Side-chain choices for a minibinder against a plant cysteine proteinase inhibitor

The site on this target, a cysteine proteinase inhibitor from flowering plants (Mesangiospermae), poses a mixed chemical problem. Its loops present valines, a proline and a tryptophan, while the neighbouring strands and helix add charged groups. A binder has to cover the greasy parts while compensating any polar group it takes out of water.

The target sequence is: MALVGGIKEKEGSANSLEIETLAQFAIDEHNKKENALLEFHRVVNTKEQVVAGTIYYITLEATDGDKKKIYEAKIWVKPWANFKEVQEFKYVGDADAPAEGSSS

The starting design is a helical minibinder of 68 residues: SRLRRLAERRVERLRRLSRGNRKYGFIWRTAARALENPEASEADYREIAEGMARMARSYLRERAAANQ

Computed backbone of the complex, before any changes:
């Protein structure tokens, strides 16, 4: 059961760094599984669900070739056990819809 | 439960030991939230309690190395 809510503003830069690390981890796992070459760009937003540990739903922007795309990664983390696992990685849409006159 | 209270004490201990440390702050905050989950089991409490003790030892080891 997933509860929607509990999106909190990040407290200081330390939490941002940990979340970016998880986003990169999710991309690395995805690239290995799908033989892909996504490059992490930034985290767009994050949602949390408290379970045995925490499930993070990280919306992130990554570059696939010349296009910026939005993905959502579902990552289960138990940091006291050095445990993290990507449970889902899905394409959500393009970060920038091709603007009129886009050359790429 | 006794395991939950043990886990809570160890979370608080890591919090005090690691005041201001970003890495360990993420660890004890995540554990504290997991302990508030009403669906947490006794096995979860044990895992957290043991993990927090390990993290406290890890922190103290890192701190000792940094002071050399």
């Amino acid at each position: 059961m997933a509860l929607v809510g509990g999106i909190k503003e990040k407290e200081g830069s330390a939490n941002s760094l940990e979340i970016e690390t998880l986003a990169q981890f999710a991309i690395d796992e995805h690239n290995k599984k799908e033989n892909a070459l996504l490059e992490f760009h930034r985290v767009v937003n994050t949602k949390e669900q408290v379970v045995a540990g925490t499930i993070y739903y990280i919306t992130l922007e990554a570059t696939d070739g010349d296009k910026k795309k939005i993905y959502e990664a579902k990552i289960w983390v138990k940091p006291w056990a050095n445990f993290k696992e990507v449970q889902e990685f899905k394409y959500v849409g393009d970060a920038d819809a091709p603007a009129e006159g886009s050359s790429s | 439960s006794r395991l939950r209270r043990l886990a809570e004490r160890r979370v608080e201990r890591l919090r005090r030991l690691s005041r201001g440390n970003r890495k360990y702050g993420f660890i004890w905050r995540t554990a504290a939230r997991a302990l508030e989950n009403p669906e947490a089991s006794e096995a979860d409490y044990r895992e957290i309690a043991e993990g927090m003790a390990r993290m406290a030892r890890s922190y103290l080891r890192e701190r000792a190395a940094a002071n050399q």

All structures and outcomes here are computed, and none has been checked by experiment.

At the start, binder Ile27, Thr30, Ala31 and Ala34 on helix 2 and Ile48, Met52 and Met55 on helix 3 gather around target Trp80. Binder Phe26 lies against a nearby patch, and binder Arg33 and Glu47 form salt bridges. Every mutation below is in the binder, and each variant is built from and compared with the best design so far, the incumbent.

The first variant is Ala31→Val/Glu47→Ala. Ala31 rests against target Trp80, and Glu47 lies along target Lys78, pairing with its charge. This combination is expected to lower affinity for the target sharply. No reliable bound arrangement emerges. Valine may crowd the tryptophan and alanine cannot form the salt bridge, but the two effects cannot be separated.

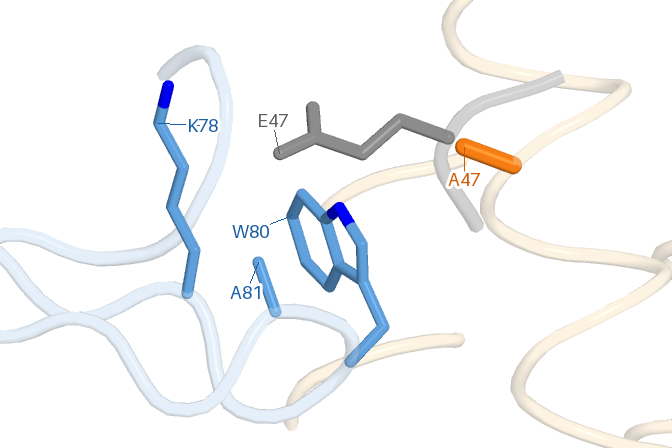
Glu47→Ala, with the old side chain in gray, the new one in orange, and target Lys78, Trp80 and Ala81 in blue. Throughout, dashed lines are the polar contacts of just the one model drawn; some don't hold up in repeat predictions, and the text doesn't count them.

Next is Arg33→Trp/Glu47→Thr, at the residues that form salt bridges with target Glu48 and Lys78, respectively. This binder is predicted to bind much more weakly than the incumbent. Its placement on the target is uncertain. Losing both charge pairs is a plausible cause, though the bulk of tryptophan could also contribute.

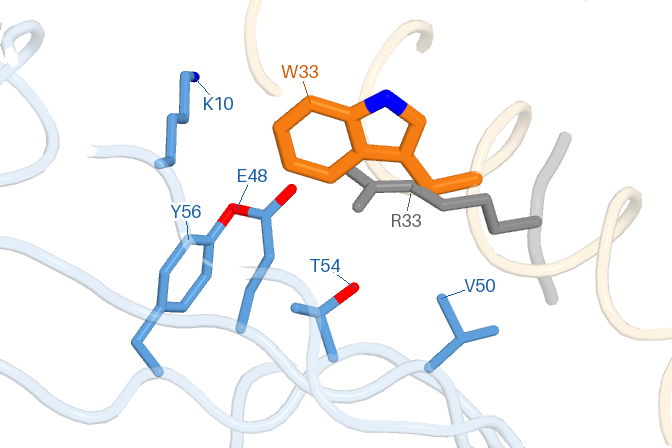
Arg33→Trp near target Glu48, Val50, Thr54 and Tyr56.

Gly51→Ala adds a methyl group on helix 3, where the glycine only grazes target Trp80. With this mutation included, the binder is expected to underperform the incumbent. There is no dependable complex to inspect, but the absence of a side chain here may leave room for the target's indole ring.

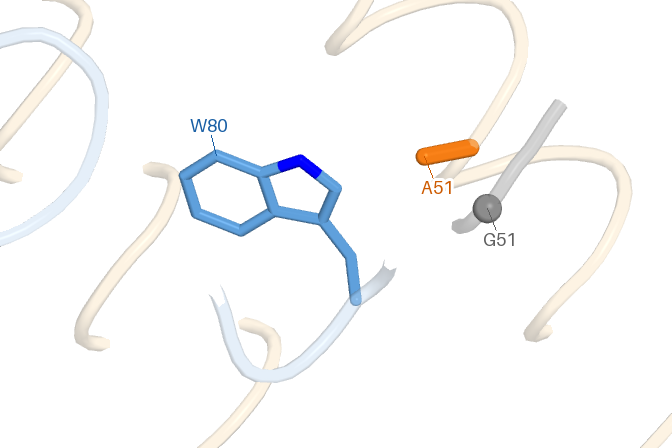
Gly51→Ala beside target Trp80.

Ala34→Tyr puts an aromatic ring on helix 2, where a methyl group meets target Trp80. Versus the incumbent, it is predicted to bind worse. The tyrosine's contacts cannot be assigned with confidence, and the likely explanation is too little space for a ring.

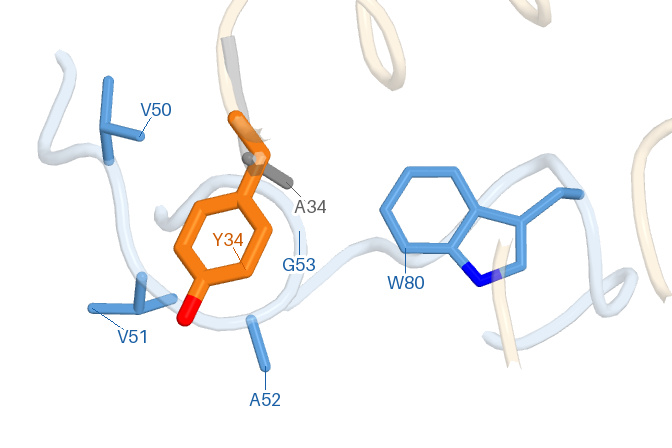
Ala34→Tyr with target Val50, Val51, Ala52, Gly53 and Trp80.

Asp44→Leu changes a helix 3 residue that makes only glancing contact with target Ala52. The mutation is expected to raise affinity for the target. Leu44 now sits against Ala52, and binder Glu47 gains a hydrogen bond to target Trp80. A hydrocarbon side chain probably suits the alanine's methyl group better than a carboxylate, which is costly to strip of water. This variant becomes the incumbent.

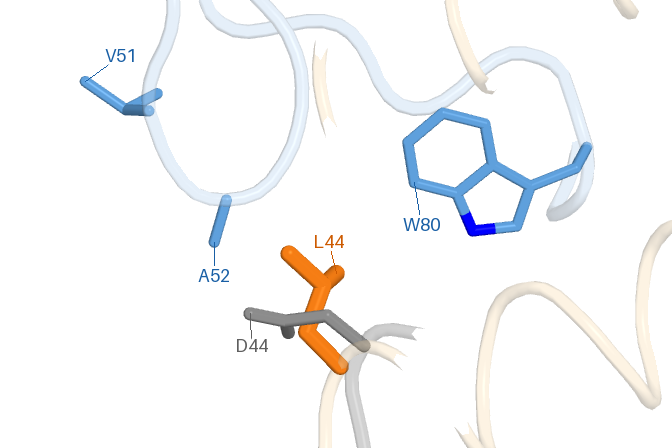
Asp44→Leu with target Val51, Ala52 and Trp80.

Glu47→Ile replaces the glutamate that now both pairs with target Lys78 and hydrogen-bonds to target Trp80. The resulting binder is modelled as binding far more weakly than the incumbent, and it has no well-defined position on the target. Isoleucine offers nonpolar surface but can make neither polar interaction. Because this mutation stands alone, it suggests that losing Glu47 also hurt the earlier double variants.

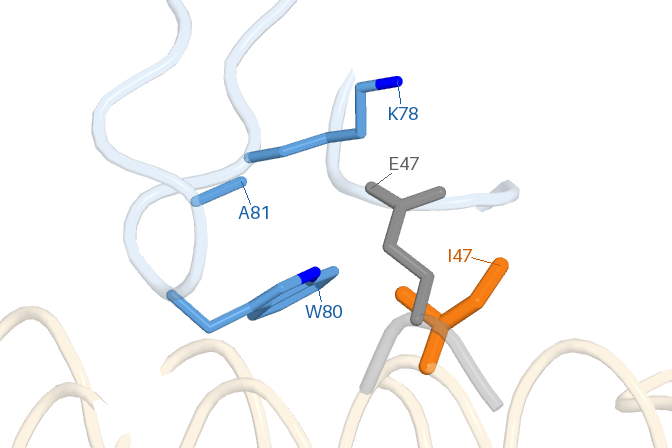
Glu47→Ile near target Lys78, Trp80 and Ala81.

Arg22→His/Phe26→Leu alters two helix 2 residues. Arg22 brushes target Leu17 and Glu18, while Phe26 lies against target Glu18, Tyr56 and Pro79. As long as this pair is included, the binder is predicted to fall far short of the incumbent. No convincing complex results. Leucine may cover the patch less well than a flat ring, although the histidine could share the blame.

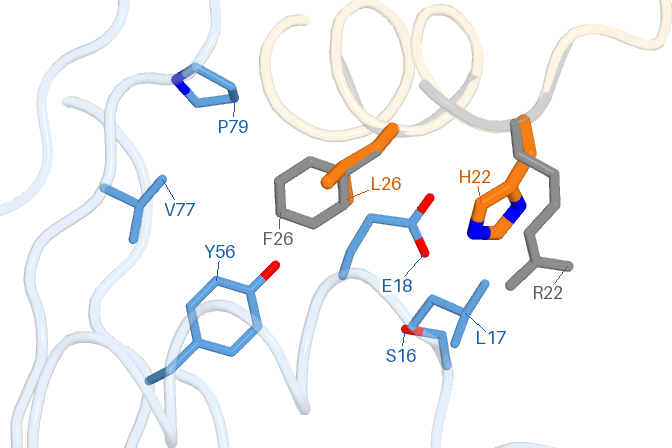
Arg22→His/Phe26→Leu laid onto the earlier design's pose, near target Leu17, Glu18, Tyr56 and Pro79.

In Ala31→Phe/Arg54→Leu, the original alanine touches target Trp80, and the helix 3 arginine only skims target Trp80 and Ala81. Against the incumbent, computed binding is much worse, and the bound geometry is unresolved. As with valine, a larger residue at binder position 31 may intrude on the tryptophan's space, but again a second mutation clouds the reading.

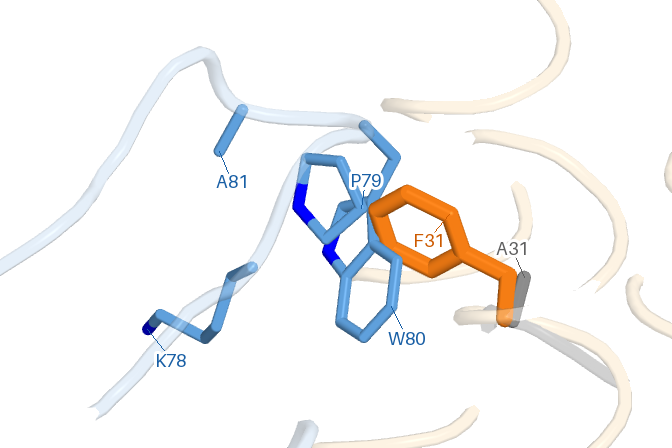
Ala31→Phe superimposed on the earlier design's pose, with target Lys78, Pro79, Trp80 and Ala81.

Ile48→Val trims one carbon from a helix 3 side chain in contact with target Trp80. This is expected to leave affinity for the target about intact. Valine still reaches the tryptophan, and binder Ala34, whose contact with it has loosened in the incumbent, settles against it again. The pocket seems able to absorb a small trim. The incumbent keeps Ile48.

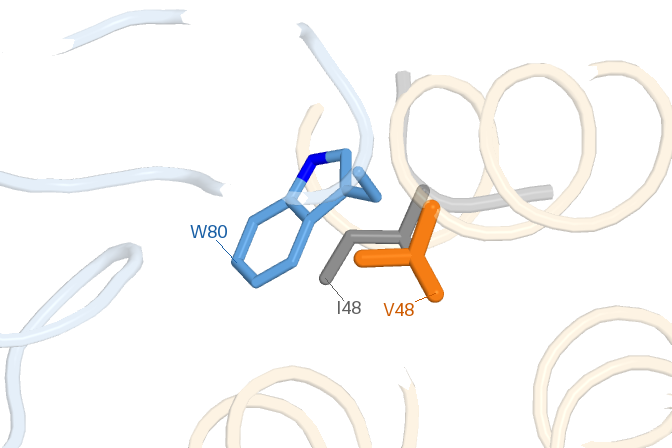
Ile48→Val beside target Trp80.

Met52→Leu changes another helix 3 neighbour of target Trp80. This binder is predicted to bind about as strongly as the incumbent. Leucine hardly reaches the ring, while binder Ala34 again closes against it. One contact may offset the other, or the methionine may contribute little. Met52 stays.

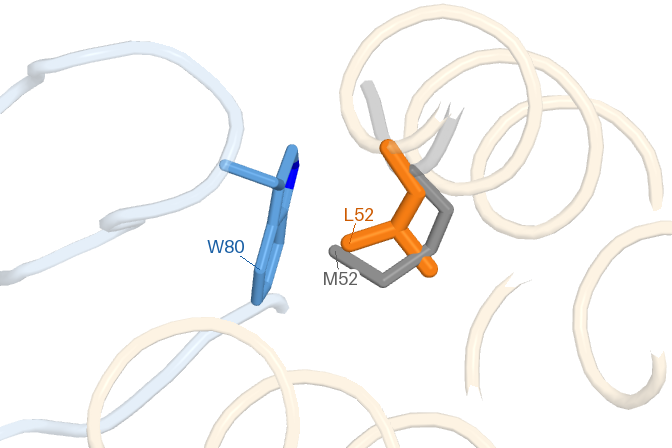
Met52→Leu beside target Trp80.

Ile27→Trp enlarges a helix 2 residue that rests on target Pro79 and Trp80. With it in place, the binder is expected to trail the incumbent by a wide margin. The prediction yields no trustworthy placement, possibly because an indole cannot fit where the compact isoleucine meets this loop.

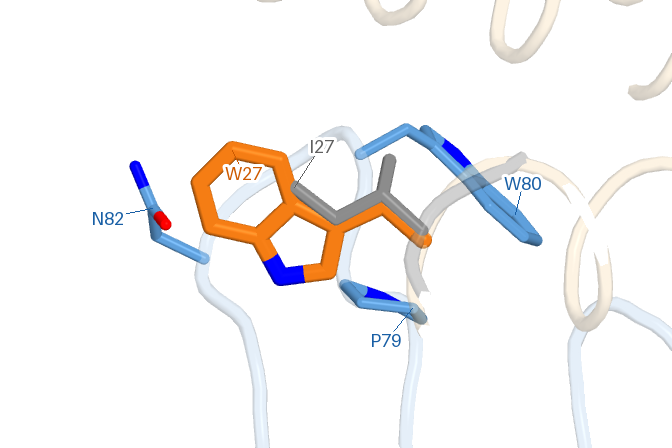
Ile27→Trp laid onto the earlier design's pose, with target Pro79, Trp80 and Asn82.

Ala34→Ser/Asn37→Thr changes helix 2 and the loop after it. In the incumbent, Ala34 lightly touches target Val50, Val51, Gly53 and Trp80, and Asn37 just reaches the same valines. Versus the incumbent, the pair is predicted to bind better. Ser34 hydrogen-bonds to the backbone of target Val51 and Gly53, Thr37 leans on target Val50, and binder Thr30 gains contact with target Gly53.

Even a loop with nonpolar side chains has a polar backbone, and a small hydroxyl-bearing residue can plausibly satisfy it without crowding. Threonine's methyl group may likewise suit the valine. Neither mutation is tested alone, so the credit belongs to the pair, and both join Leu44 in the new incumbent.

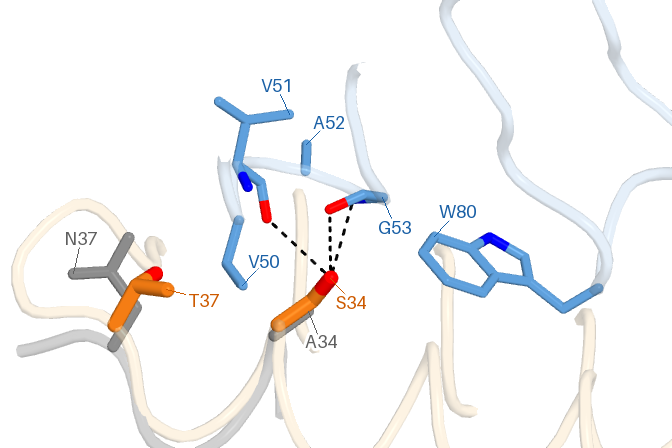
Ala34→Ser/Asn37→Thr, with the old binder laid onto the new pose, near target Val50, Val51, Gly53 and Trp80.

Ser34→Tyr moves the hydroxyl that bonds to the backbone of target Val51 and Gly53 to the far end of a ring. The mutation is expected to lower affinity for the target greatly, and no clear binding mode remains. Tyrosine has now fared worse than both alanine and serine here, which points to a size limit that a hydroxyl cannot make up for.

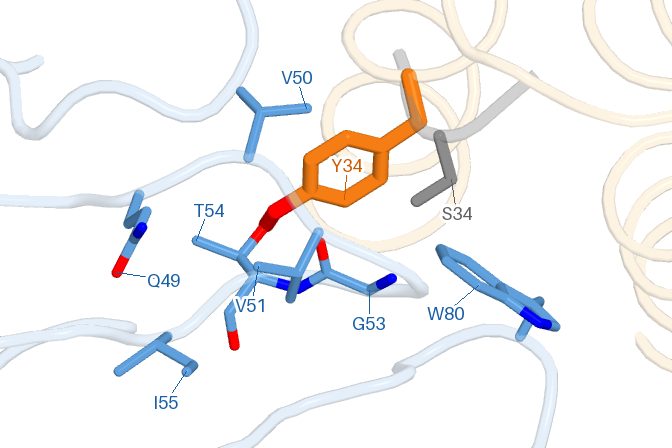
Ser34→Tyr among target Val50, Val51, Gly53, Thr54 and Trp80.

Arg22→Lys/Arg33→Val comes next. In the current incumbent, Arg22 lies against target Leu17 and Glu18 and forms a salt bridge with the latter. Arg33 pairs with target Glu48, rests on target Val50 and hydrogen-bonds to target Thr54. This binder is predicted to bind far more weakly than the incumbent. Lys22 only brushes target Asn15 and Glu18, and Val33 retains just the Val50 contact. The lost polar interactions probably explain the drop, in unknown proportions. Lysine keeps the charge yet loses the salt bridge, so arginine's reach may matter.

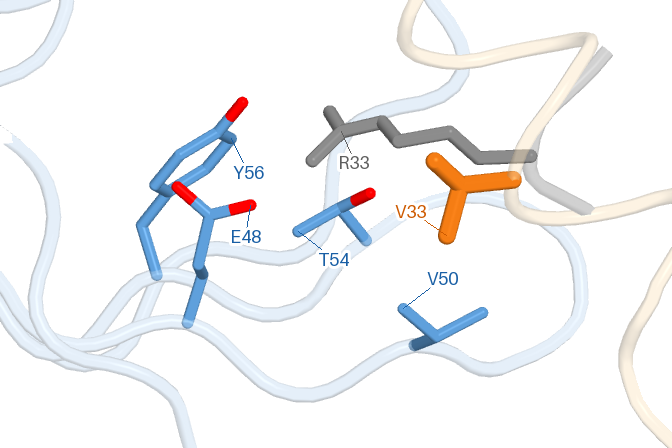
Arg33→Val with target Glu48, Val50, Thr54 and Tyr56.

Ser34→Arg/Leu44→Ile changes the serine bonded to the backbone of target Val51 and Gly53 and the leucine resting on target Ala52. As long as it carries both, the binder is expected to underperform the incumbent severely. Its contacts cannot be reliably read. Arginine is probably too large for position 34, as tyrosine seems to be, but isoleucine's different branching could also cost something.

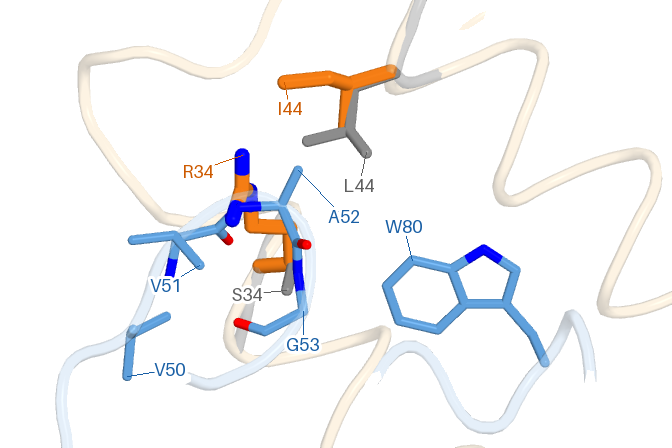
Ser34→Arg/Leu44→Ile superimposed on the earlier design's pose, with target Val51, Ala52, Gly53 and Trp80.

Phe26→Trp widens the helix 2 ring that lies against target Glu18, Tyr56 and Pro79. Relative to the incumbent, it is modelled as binding better. Trp26 keeps those contacts, extends to target Val77 and hydrogen-bonds to target Tyr56. This patch apparently has room for a broader aromatic face, and the indole NH offers a donor that phenylalanine lacks. Trp26 is carried into the new incumbent.

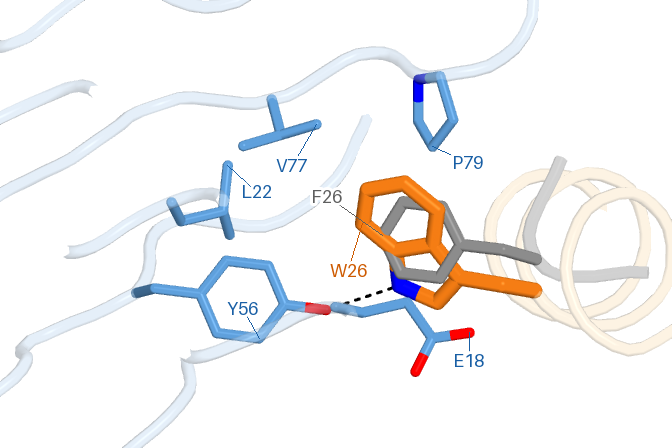
Phe26→Trp with target Glu18, Leu22, Tyr56, Val77 and Pro79.

Ile27→Val/Ala31→Leu shrinks a residue touching target Pro79 and Trp80 and enlarges one touching Trp80 a helical turn away. Together they are expected to lower affinity for the target steeply, and the complex is left poorly defined. Any room freed at position 27 evidently does not rescue the variant. Every enlargement of Ala31 has accompanied a large loss, which suggests crowding, although none was made alone.

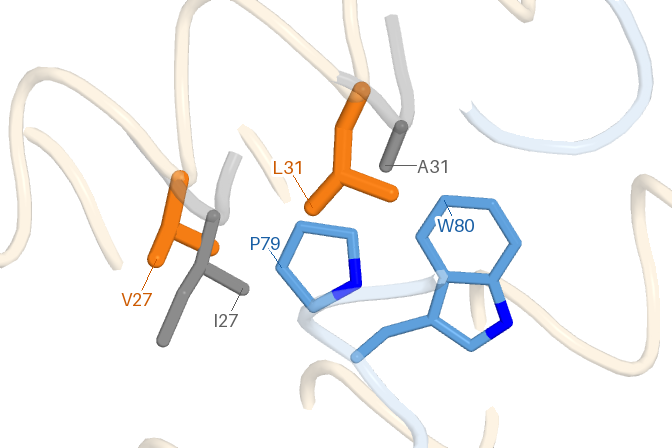
Ile27→Val/Ala31→Leu beside target Pro79 and Trp80.

Ile27→Phe puts a flat ring in place of the branched side chain that meets target Pro79 and Trp80. This binder is predicted to bind much more weakly than the incumbent. Phe27 holds on to Pro79 but loses Trp80, and binder Arg33 loses its hydrogen bond to target Thr54. Taken with the tryptophan variant at this position, that suggests aromatic rings fit poorly here and can disturb contacts farther along the helix.

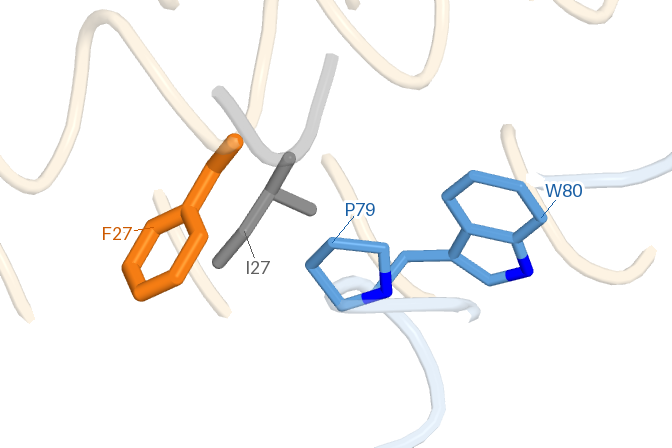
Ile27→Phe beside target Pro79 and Trp80.

Thr30→Trp replaces a small helix 2 residue that sits against target Gly53 and Pro79. With this mutation, the binder is expected to fall far behind the incumbent. Trp30 contacts target Tyr56 and Pro79 and hydrogen-bonds to the tyrosine, while binder Ser34 gains contact with target Trp80. However, the Gly53 contact disappears, as does the hydrogen bond from binder Arg33 to target Thr54. These mixed changes do not explain so large a drop, though the bulky ring may strain the fit between the target's loops.

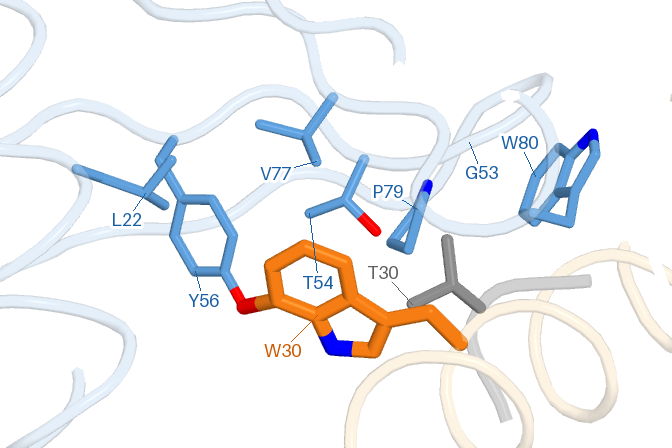
Thr30→Trp among target Gly53, Thr54, Tyr56, Pro79 and Trp80.

The best design overall is therefore Phe26→Trp/Ala34→Ser/Asn37→Thr/Asp44→Leu. It is predicted to bind far better than the starting design, and its interface is modelled with confidence.

Its sequence is: SRLRRLAERRVERLRRLSRGNRKYGWIWRTAARSLETPEASEALYREIAEGMARMARSYLRERAAANQ

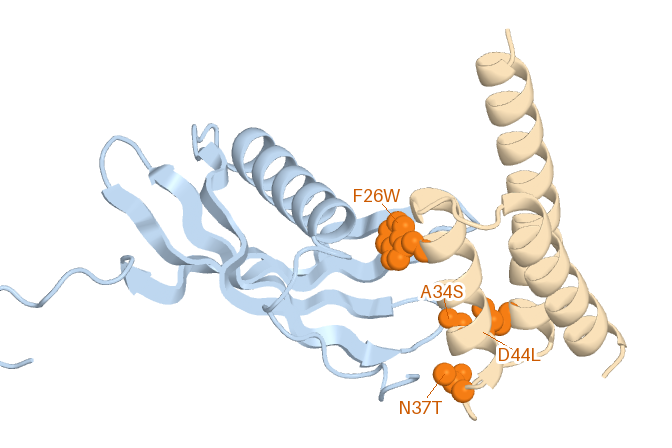
The whole final complex, with the target in pale blue, the binder in pale orange and the side chains that differ from the start as orange spheres.

For this target, the predictions favor a close-fitting nonpolar pocket around target Trp80, built from binder Ile27, Ala31, Ile48, Met52 and Met55, with Gly51 left as glycine. Valine at binder position 48 or leucine at 52 is tolerated. Beside the pocket, they favor tryptophan at binder position 26, spanning target Glu18, Tyr56, Val77 and Pro79. Along the target stretch from Val50 to Gly53, they favor leucine at binder position 44, a compact Thr30, and the Ser34 and Thr37 pair, which combines backbone hydrogen bonding with modest packing.

The predictions also favor keeping the charged partners: binder Glu47 for target Lys78, most clearly, along with Arg33 for target Glu48 and Arg22 for target Glu18. They argue against giving up those salt bridges, against aromatic rings at binder positions 27 and 30, and against large side chains at position 34 and probably at 31.